Engineer: The site on our target, a GIY-YIG domain-containing protein, mixes aromatic and aliphatic side chains with exposed backbone and charges of both signs. How does a nanobody cover the greasy parts while satisfying the polar ones?

The target sequence is: MRYSYVYILTNEINTVLYIGVTDNLIKRIYQHKMKVVSGFTSKYNVNKLVYYEIYEDIIEAIKREKQLKNWHREWKINLIKRNNPDFNDLHDSLL

The starting nanobody is: QVQLVESGGGLVQAGGSLKVSCAASGRILRLLPVAWFRQAPGKEREFVSGISVLGSTEYADSVKGRFTISRDNTKNTVSLQMDSLKPEDTAVYYCAASRRPQRPSSDPEDYDYWGQGTQVTVSS

In silico complex, binder last:
């Protein structure tokens, strides 16, 4: 069975949010942290995993990713805070 | 679809111990918050214990000090060690998981995936 993940990254001081989708959450976050993925997240050190969702259907995951990208920042912050109020890096618990 | 499978239920004498375990298809349980609920005949499903992806745990007052929830990411399982069992603990025990990271919740509506349950019977 193959899963898709919608995830939210932030920087060290929780001021920048990045939304992504992947079929391998642990590997993808590792790639962001090691800066092997060029672009926005490596340029601005946006590599702390603060939120994710699991989907069985890639189409639903992409739809959710697009939805979250269109949300107001404060809605995304409230979503994160509901289950990770301290903005802990969830990647550390997944190793 | 995520499939949760409970194991380890059975018949035990009051004062005894039993361990129930939860596994998931696709080895994704380490990514999911997990809770145990139980349901006795004629009663509503009630929260027993939960563990977050960060390792924080919660327990219902009725089981604190007797039950221990743990996560084994090597085996991709979550287990509930139940000590000092009482007849009142007799129930079907369900493993539940959420597609979203969250701290443990006592609300069944916060969980997206459920197992079929495993019967625990404590005789007096």
């Amino acid at each position: 069975m193959r899963y898709s993940y919608v995830y939210i990254l932030t920087n060290e001081i929780n001021t920048v949010l990045y939304i992504g989708v992947t079929d391998n959450l642990i590997k993808r976050i590792y790639q962001h942290k090691m800066k092997v993925v060029s672009g926005f997240t490596s340029k601005y050190n946006v590599n702390k995993l603060v939120y994710y969702e699991i989907y069985e259907d890639i189409i639903e995951a992409i739809k959710r990713e697009k939805q979250l990208k269109n949300w107001h920042r404060e809605w995304k912050i409230n979503l994160i805070k509901r289950n990770n109020p301290d903005f802990n890096d969830l990647h550390d618990s997944l190793l | 679809q995520v499939q949760l499978v409970e194991s380890g239920g059975g018949l035990v004498q009051a004062g005894g111990s039993l361990k129930v375990s939860c596994a998931a298809s696709g080895r994704i349980l380490r990514l999911l918050p997990v809770a145990w609920f139980r349901q006795a005949p004629g009663k509503e499903r009630e929260f027993v214990s939960g563990i977050s992806v960060l390792g924080s745990t919660e327990y219902a007052d009725s089981v604190k000090g007797r039950f221990t929830i743990s996560r084994d990411n090597t085996k991709n399982t979550v287990s509930l060690q139940m000590d000092s069992l009482k007849p009142e603990d007799t129930a079907v025990y369900y493993c539940a998981a959420s597609r979203r990271p969250q701290r443990p919740s006592s609300d069944p509506e916060d969980y997206d995936y459920w197992g079929q349950g495993t019967q625990v019977t404590v005789s007096s």

Analyst: It starts by laying CDR1 and CDR3 against the target's strand around Tyr52 and Ile54, with CDR2 near the target's Leu90. Numbering is sequential along each chain, not an antibody scheme. All structures and outcomes here are computed predictions, and real binding may differ.

Engineer: The binder's Leu32, in CDR1, rests against the target's Ile54. What does Leu32→Trp do?

Analyst: Predicted binding is about unchanged, so the start remains the running best. Trp keeps Ile54 and reaches the target's Tyr3, but the binder's Arg99 loses a hydrogen bond to the Ile54 backbone. Gain and loss may cancel.

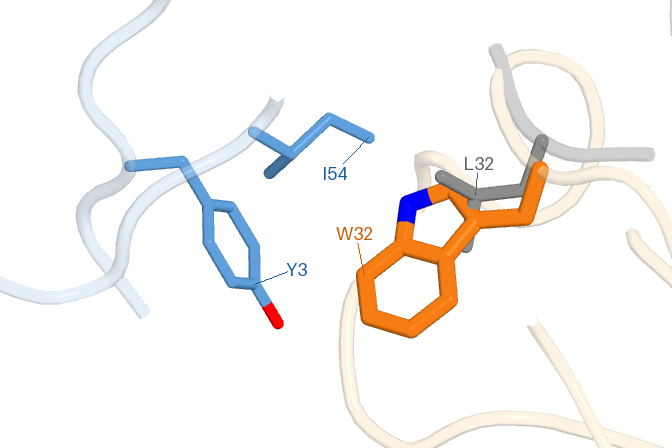
Leu32→Trp with target Tyr3 and Ile54, showing the old side chain in gray, the new in orange and target residues in blue. These views use one predicted model apiece and draw its polar contacts as dashes; a bond that most other predictions lack is treated as absent in the text.

Engineer: In CDR3, Arg99 hydrogen-bonds to the backbone of the target's Ile54, partly through its own backbone. What about Arg99→Glu?

Analyst: The modelled interaction gets far weaker, with no reliable bound structure. A carboxylate near the target's Glu53 and Glu56 would plausibly be repelled.

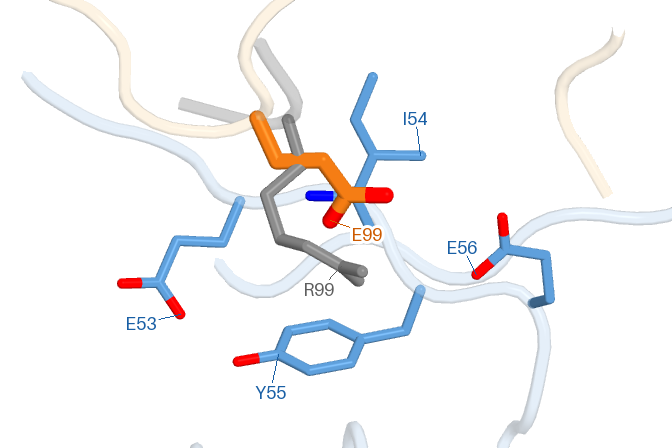
Arg99→Glu overlaid on the earlier pose, with target Glu53, Ile54, Tyr55 and Glu56.

Engineer: CDR1's Leu31 sits against the target's Tyr5, Ile54 and Leu94, and its backbone bonds to Tyr52. How does Leu31→Tyr fare?

Analyst: The calculation has no real preference, and Leu stays. Tyr retains those contacts and adds the target's Leu25, Ile26 and the side of Tyr52. There seems to be room for a ring, but no reward for it.

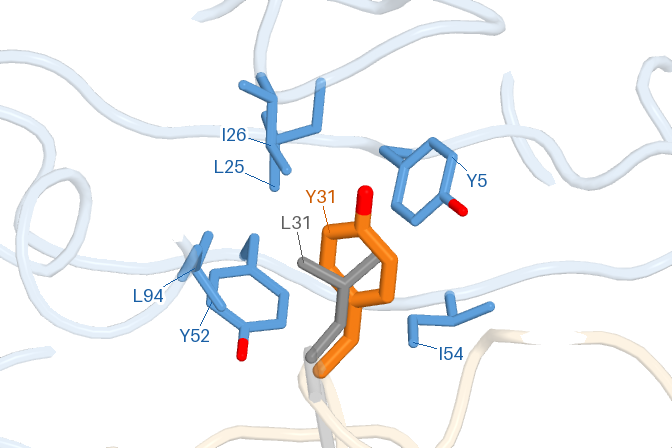
Leu31→Tyr with target Tyr5, Leu25, Ile26, Tyr52, Ile54 and Leu94.

Engineer: Ile28, also in CDR1, leans on the target's Tyr3. What happens with Ile28→Tyr?

Analyst: That is predicted to impair binding. The placement becomes uncertain, so I can only suggest that a large, rigid ring fits poorly here.

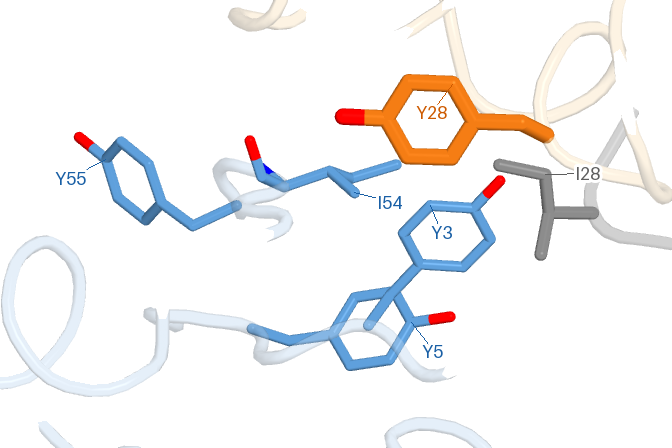
Ile28→Tyr with target Tyr3, Tyr5, Ile54 and Tyr55.

Engineer: Take Ile28→Thr with Gln102→Tyr. Ile28 has that Tyr3 contact, and Gln102, in CDR3, lies against the target's Asn83.

Analyst: The pair is disfavored by the calculation and yields no dependable complex. Thr offers less nonpolar surface and Tyr adds bulk, and either could be responsible.

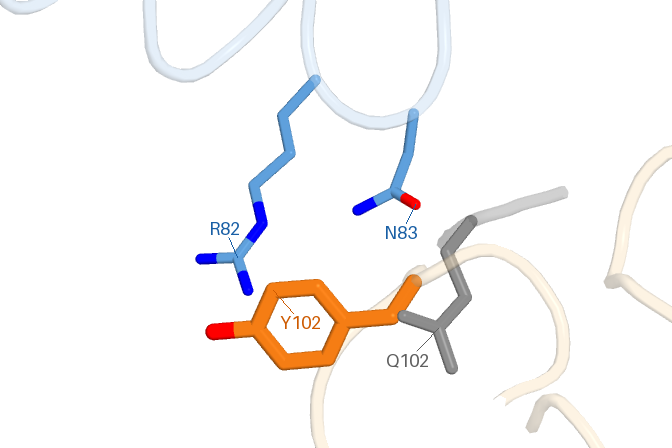
Gln102→Tyr with target Arg82 and Asn83.

Engineer: CDR1's Arg30 hydrogen-bonds to the backbone of the target's Leu94 and Leu95, while CDR2's Val53 grazes its Tyr52 and Ser93. What of Arg30→Trp with Val53→His?

Analyst: The modelled interaction weakens, and the binding geometry is unresolved. Losing Arg's long hydrogen-bond donor at the target's chain end may matter, but the effect of His cannot be separated out.

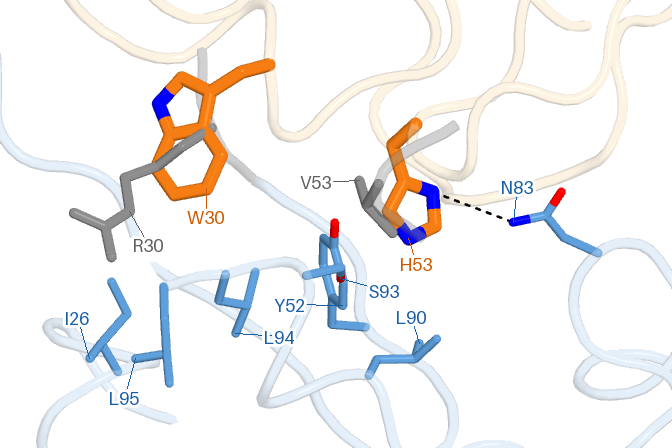
Arg30→Trp and Val53→His with target Ile26, Tyr52, Asn83, Leu90, Ser93, Leu94 and Leu95.

Engineer: Back at Arg99, with its bonds to the target's Ile54 backbone, what does Arg99→Tyr give?

Analyst: It is predicted to impair binding, leaving no trustworthy arrangement. In this design, a ring may be unable to replace the hydrogen bonding of Arg's side chain.

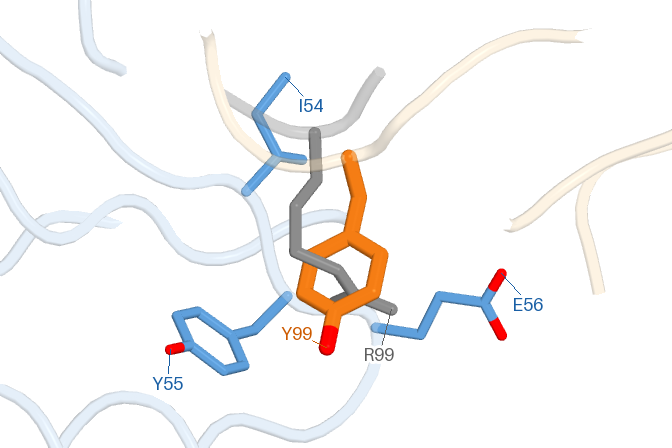
Arg99→Tyr with target Ile54, Tyr55 and Glu56.

Engineer: And Ile28→Leu, at the contact with the target's Tyr3?

Analyst: The modelled interaction holds about level, so Ile stays. Leu meets Tyr3 too, suggesting that an aliphatic group of this size serves with either branching pattern.

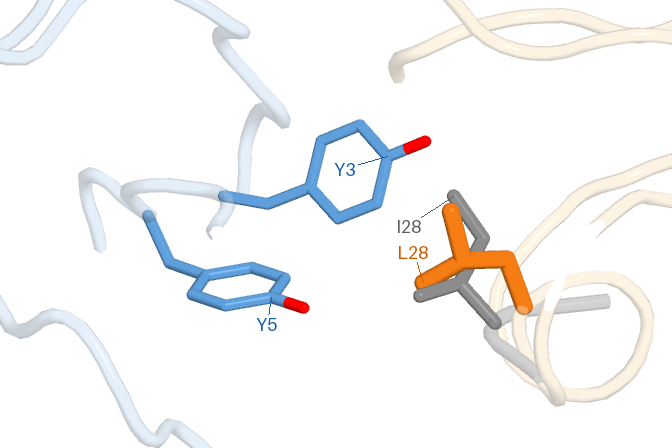
Ile28→Leu with target Tyr3 and Tyr5.

Engineer: CDR2's Leu54 nestles against the target's Asn88 and Leu90, and CDR3's Asp110 forms a salt bridge with its Arg82. How about Leu54→Tyr with Asp110→Tyr?

Analyst: The calculation disfavors this variant and cannot place it securely. Crowding near Leu90 or the lost charge pair could contribute. The start is still the running best.

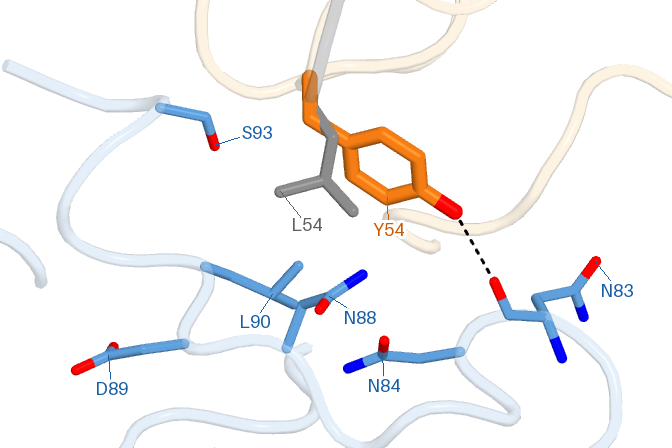
Leu54→Tyr with target Asn83, Asn84, Asn88, Asp89, Leu90 and Ser93.

Engineer: Pro101, in CDR3, contacts the target's Tyr51, Tyr52 and Leu90, and its backbone bonds to Asn83. What follows from Pro101→Met?

Analyst: It is predicted to improve binding and becomes the running best. Met itself only brushes Asn83, but the binder's Gln102 now lies against the target's Tyr52 and Leu90 and hydrogen-bonds to the Tyr52 backbone. The binder's Arg100 also moves clear of the like-charged target Arg82, though Arg30 loses its bond to Leu95. Removing proline's backbone constraint probably lets the loop settle differently.

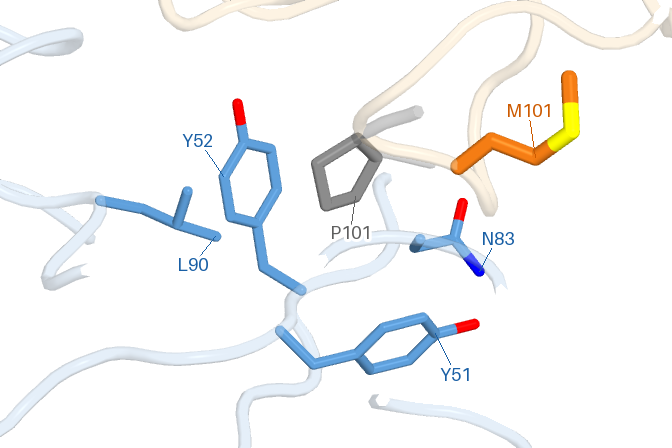
Pro101→Met with target Tyr51, Tyr52, Asn83 and Leu90.

Engineer: In this CDR3, Arg100 lies along the target's Glu53, near its Arg64, and bonds through its backbone to Tyr51. Arg103 rests on the target's Asn83. What about Arg100→Ser with Arg103→Ala?

Analyst: The modelled interaction becomes much weaker. Ser still touches Glu53 but loses the Tyr51 bond. Ala gains a backbone bond to Asn83 while the binder's Gln102 loses one. Shortening both side chains may leave the loop poorly supported.

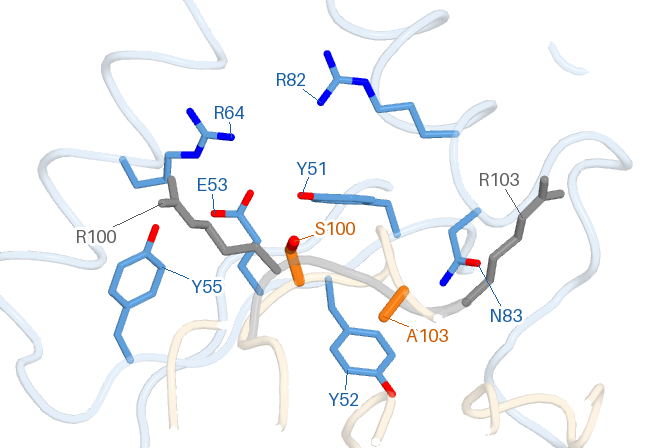
Arg100→Ser and Arg103→Ala with target Tyr51, Tyr52, Glu53, Tyr55, Arg64, Arg82 and Asn83.

Engineer: Consider Leu32→Val with Tyr113→His. Leu32 meets the target's Ile54, and Tyr113, in CDR3, skims its Glu56.

Analyst: The calculation favors the pair, and both enter the running best. Val only grazes Ile54, and His has no persistent partner. Elsewhere, the binder's Arg99 gains a salt bridge to Glu56 and Arg30 regains Leu95, while its Val2 and Leu31 lose some nonpolar contact. The gain may be indirect, and neither replacement can claim it alone.

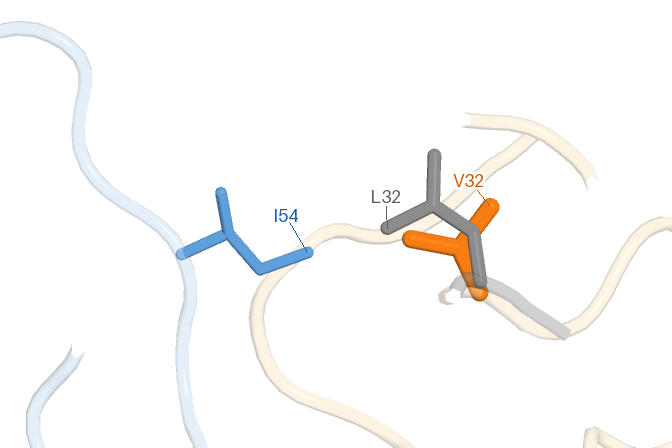
Leu32→Val with target Ile54.

Engineer: In CDR2, Val53 lightly touches the target's Tyr52, Leu90 and Ser93, and Leu54 sits against Asn88 and Leu90. What do Val53→Leu and Leu54→Thr do together?

Analyst: They are predicted to impair binding severely, and no convincing complex emerges. Thr might cover Leu90 poorly, or the larger Leu might crowd the loop.

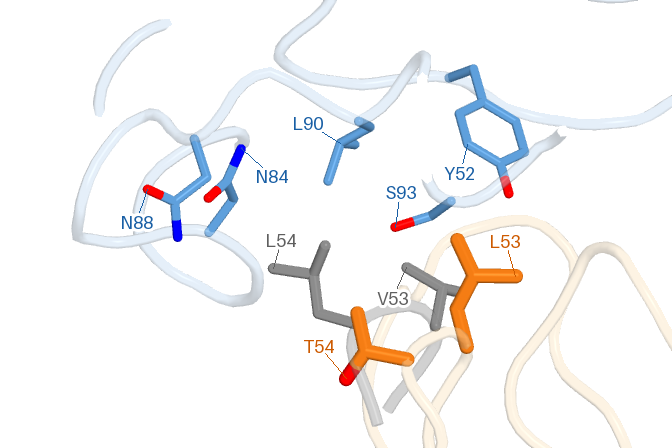
Val53→Leu and Leu54→Thr with target Tyr52, Asn84, Asn88, Leu90 and Ser93.

Engineer: Arg99 now touches the target's Ile54, pairs with its backbone and forms the Glu56 salt bridge. What does Arg99→Tyr do in this setting?

Analyst: Predicted binding hardly moves, and Arg stays. Tyr preserves the Ile54 contacts and both touches and hydrogen-bonds to Glu56. The binder's Ile28 and Arg100 also pick up Ile54, and its Leu31 regains the target's Leu94. Since the same replacement was disfavored earlier, its effect seems to depend on the surrounding loops.

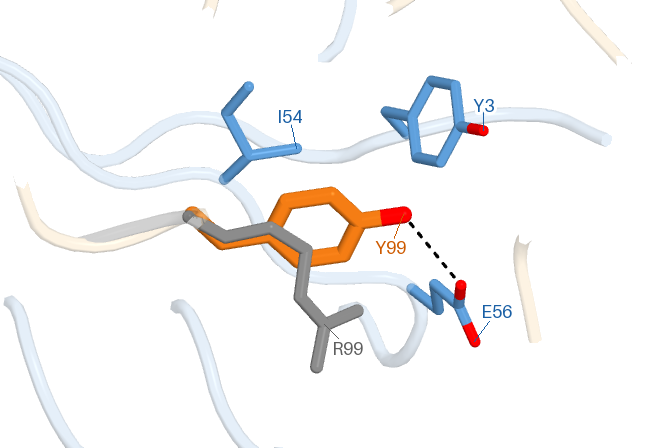
Arg99→Tyr with target Tyr3, Ile54 and Glu56.

Engineer: What about Asp110→Thr, at the salt bridge with the target's Arg82?

Analyst: The modelled interaction is about as strong as before, and Asp is kept. Thr makes no lasting target contact, so the bridge appears dispensable, perhaps because water competes for both charges.

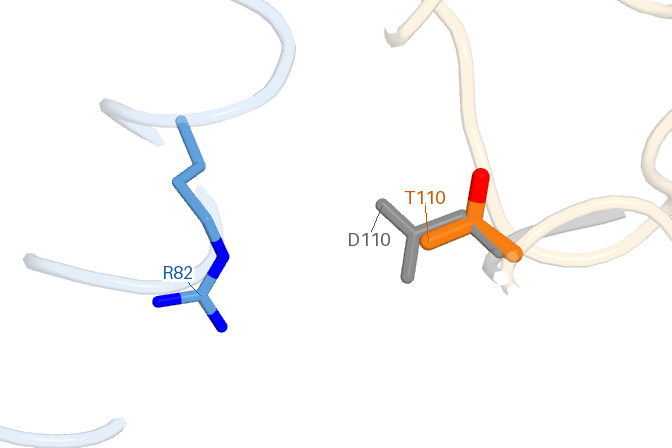
Asp110→Thr with target Arg82.

Engineer: Arg100 keeps its backbone bond to the target's Tyr51 and, still near Arg64, forms a salt bridge with Glu53. Arg103 touches the target's Asn83. How do Arg100→Trp and Arg103→Glu fare?

Analyst: The calculation strongly disfavors them, and the docking becomes unreliable. Trp cannot pair with Glu53's charge, and Glu reverses the charge at 103. Either might upset the loop.

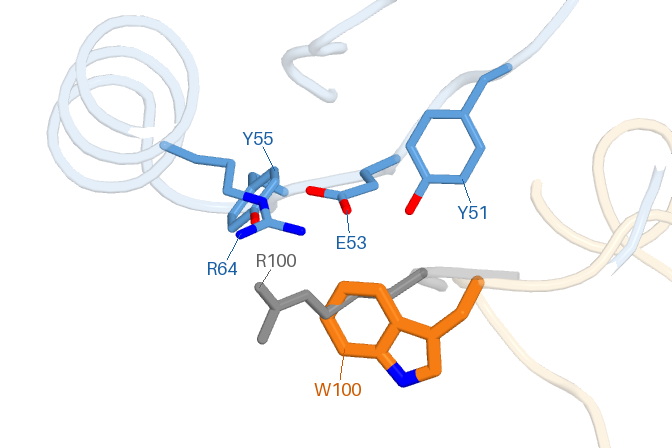
Arg100→Trp with target Tyr51, Glu53, Tyr55 and Arg64.

Engineer: Met101 brushes the target's Asn83, and Arg103 rests against it. What happens with Met101→Leu and Arg103→Gly?

Analyst: The modelled interaction gets far weaker, without a settled bound position. Gly removes a side chain and loosens the backbone, which could be costly, though branching at 101 may also contribute.

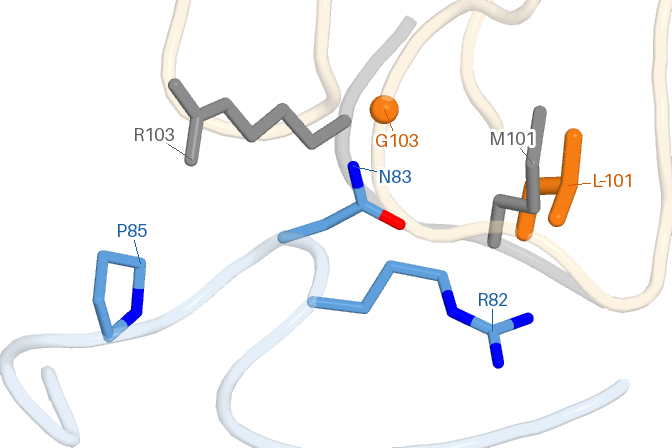
Met101→Leu and Arg103→Gly with target Arg82, Asn83 and Pro85.

Engineer: Take Val32→Met with Arg103→Phe, where Val32 grazes the target's Ile54 and Arg103 meets its Asn83.

Analyst: This variant is predicted to improve binding, and it becomes the running best. Met lies against Ile54, while Phe spreads over the target's Asn83, Asn84, Asn88 and Leu90 and bonds to Asn83 through its backbone. The binder's Ile28 gains Ile54, and its Leu31 trades Ile54 for the target's Tyr5. Fuller coverage of both patches is a plausible cause, but the credit cannot be divided.

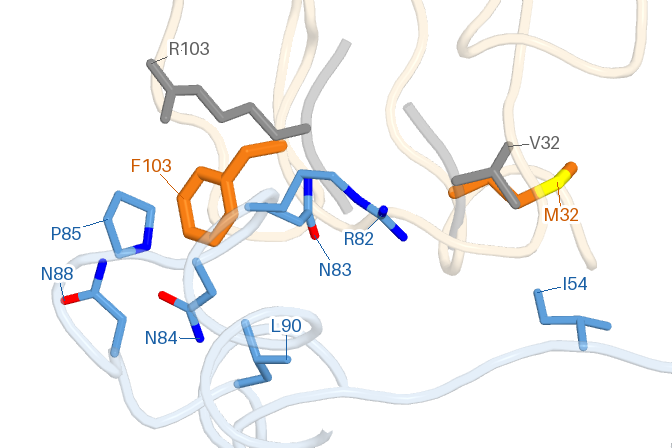
Val32→Met and Arg103→Phe with target Ile54, Arg82, Asn83, Asn84, Pro85, Asn88 and Leu90.

Engineer: With Met32 against the target's Ile54, what does Met32→Asn do?

Analyst: It is predicted to impair binding greatly, leaving no credible complex, so Met stays. Leu, Trp, Val and Met were all accommodated here, which suggests that a polar amide is a poor partner for Ile54's hydrocarbon surface.

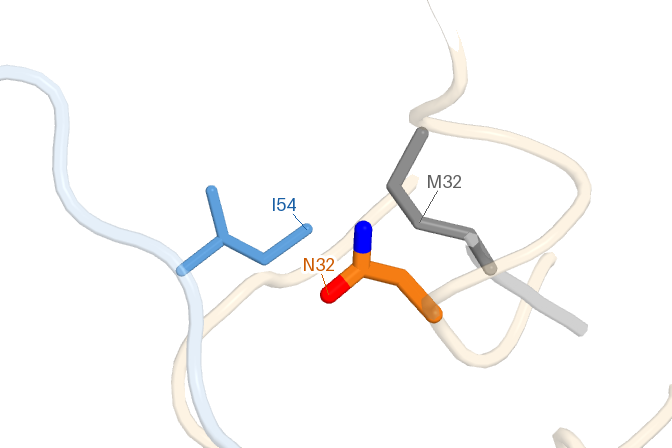
Met32→Asn with target Ile54.

Engineer: Which design comes out best overall?

Analyst: The one carrying Leu32→Met, Pro101→Met, Arg103→Phe and Tyr113→His relative to the start. Its predicted binding is far better, and its interface is modelled with confidence.

Its sequence is: QVQLVESGGGLVQAGGSLKVSCAASGRILRLMPVAWFRQAPGKEREFVSGISVLGSTEYADSVKGRFTISRDNTKNTVSLQMDSLKPEDTAVYYCAASRRMQFPSSDPEDYDHWGQGTQVTVSS

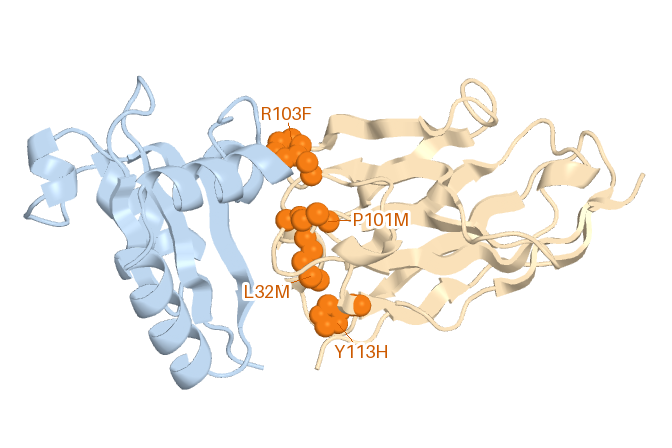
The final complex, with the target pale blue, the binder pale orange and side chains that differ from the start as orange spheres.

Engineer: So what does this target want from a binder?

Analyst: The predictions favor nonpolar cover for the target's Tyr3, Tyr5 and Ile54: Ile or Leu at binder position 28, Leu or Tyr at 31, and a hydrophobic side chain such as Met at 32. Along the target's Tyr51 to Ile54, they favor hydrogen bonding from binder residues 31, 99, 100 and 102, with Met rather than Pro at 101 and Arg99 facing the target's Glu56.

Around the target's Asn88 and Leu90, the favored design uses the binder's Leu54 and Phe103, and it keeps Arg30 at the target's chain end and Arg100 beside Glu53. Support for those four comes only from paired replacements. The Asp110 salt bridge looks optional.

The calculations argue against Glu at 99, Asn at 32 and Tyr at 28, and more tentatively against stripping down the side chains at 100 and 103. Extra contacts alone do not ensure stronger predicted binding.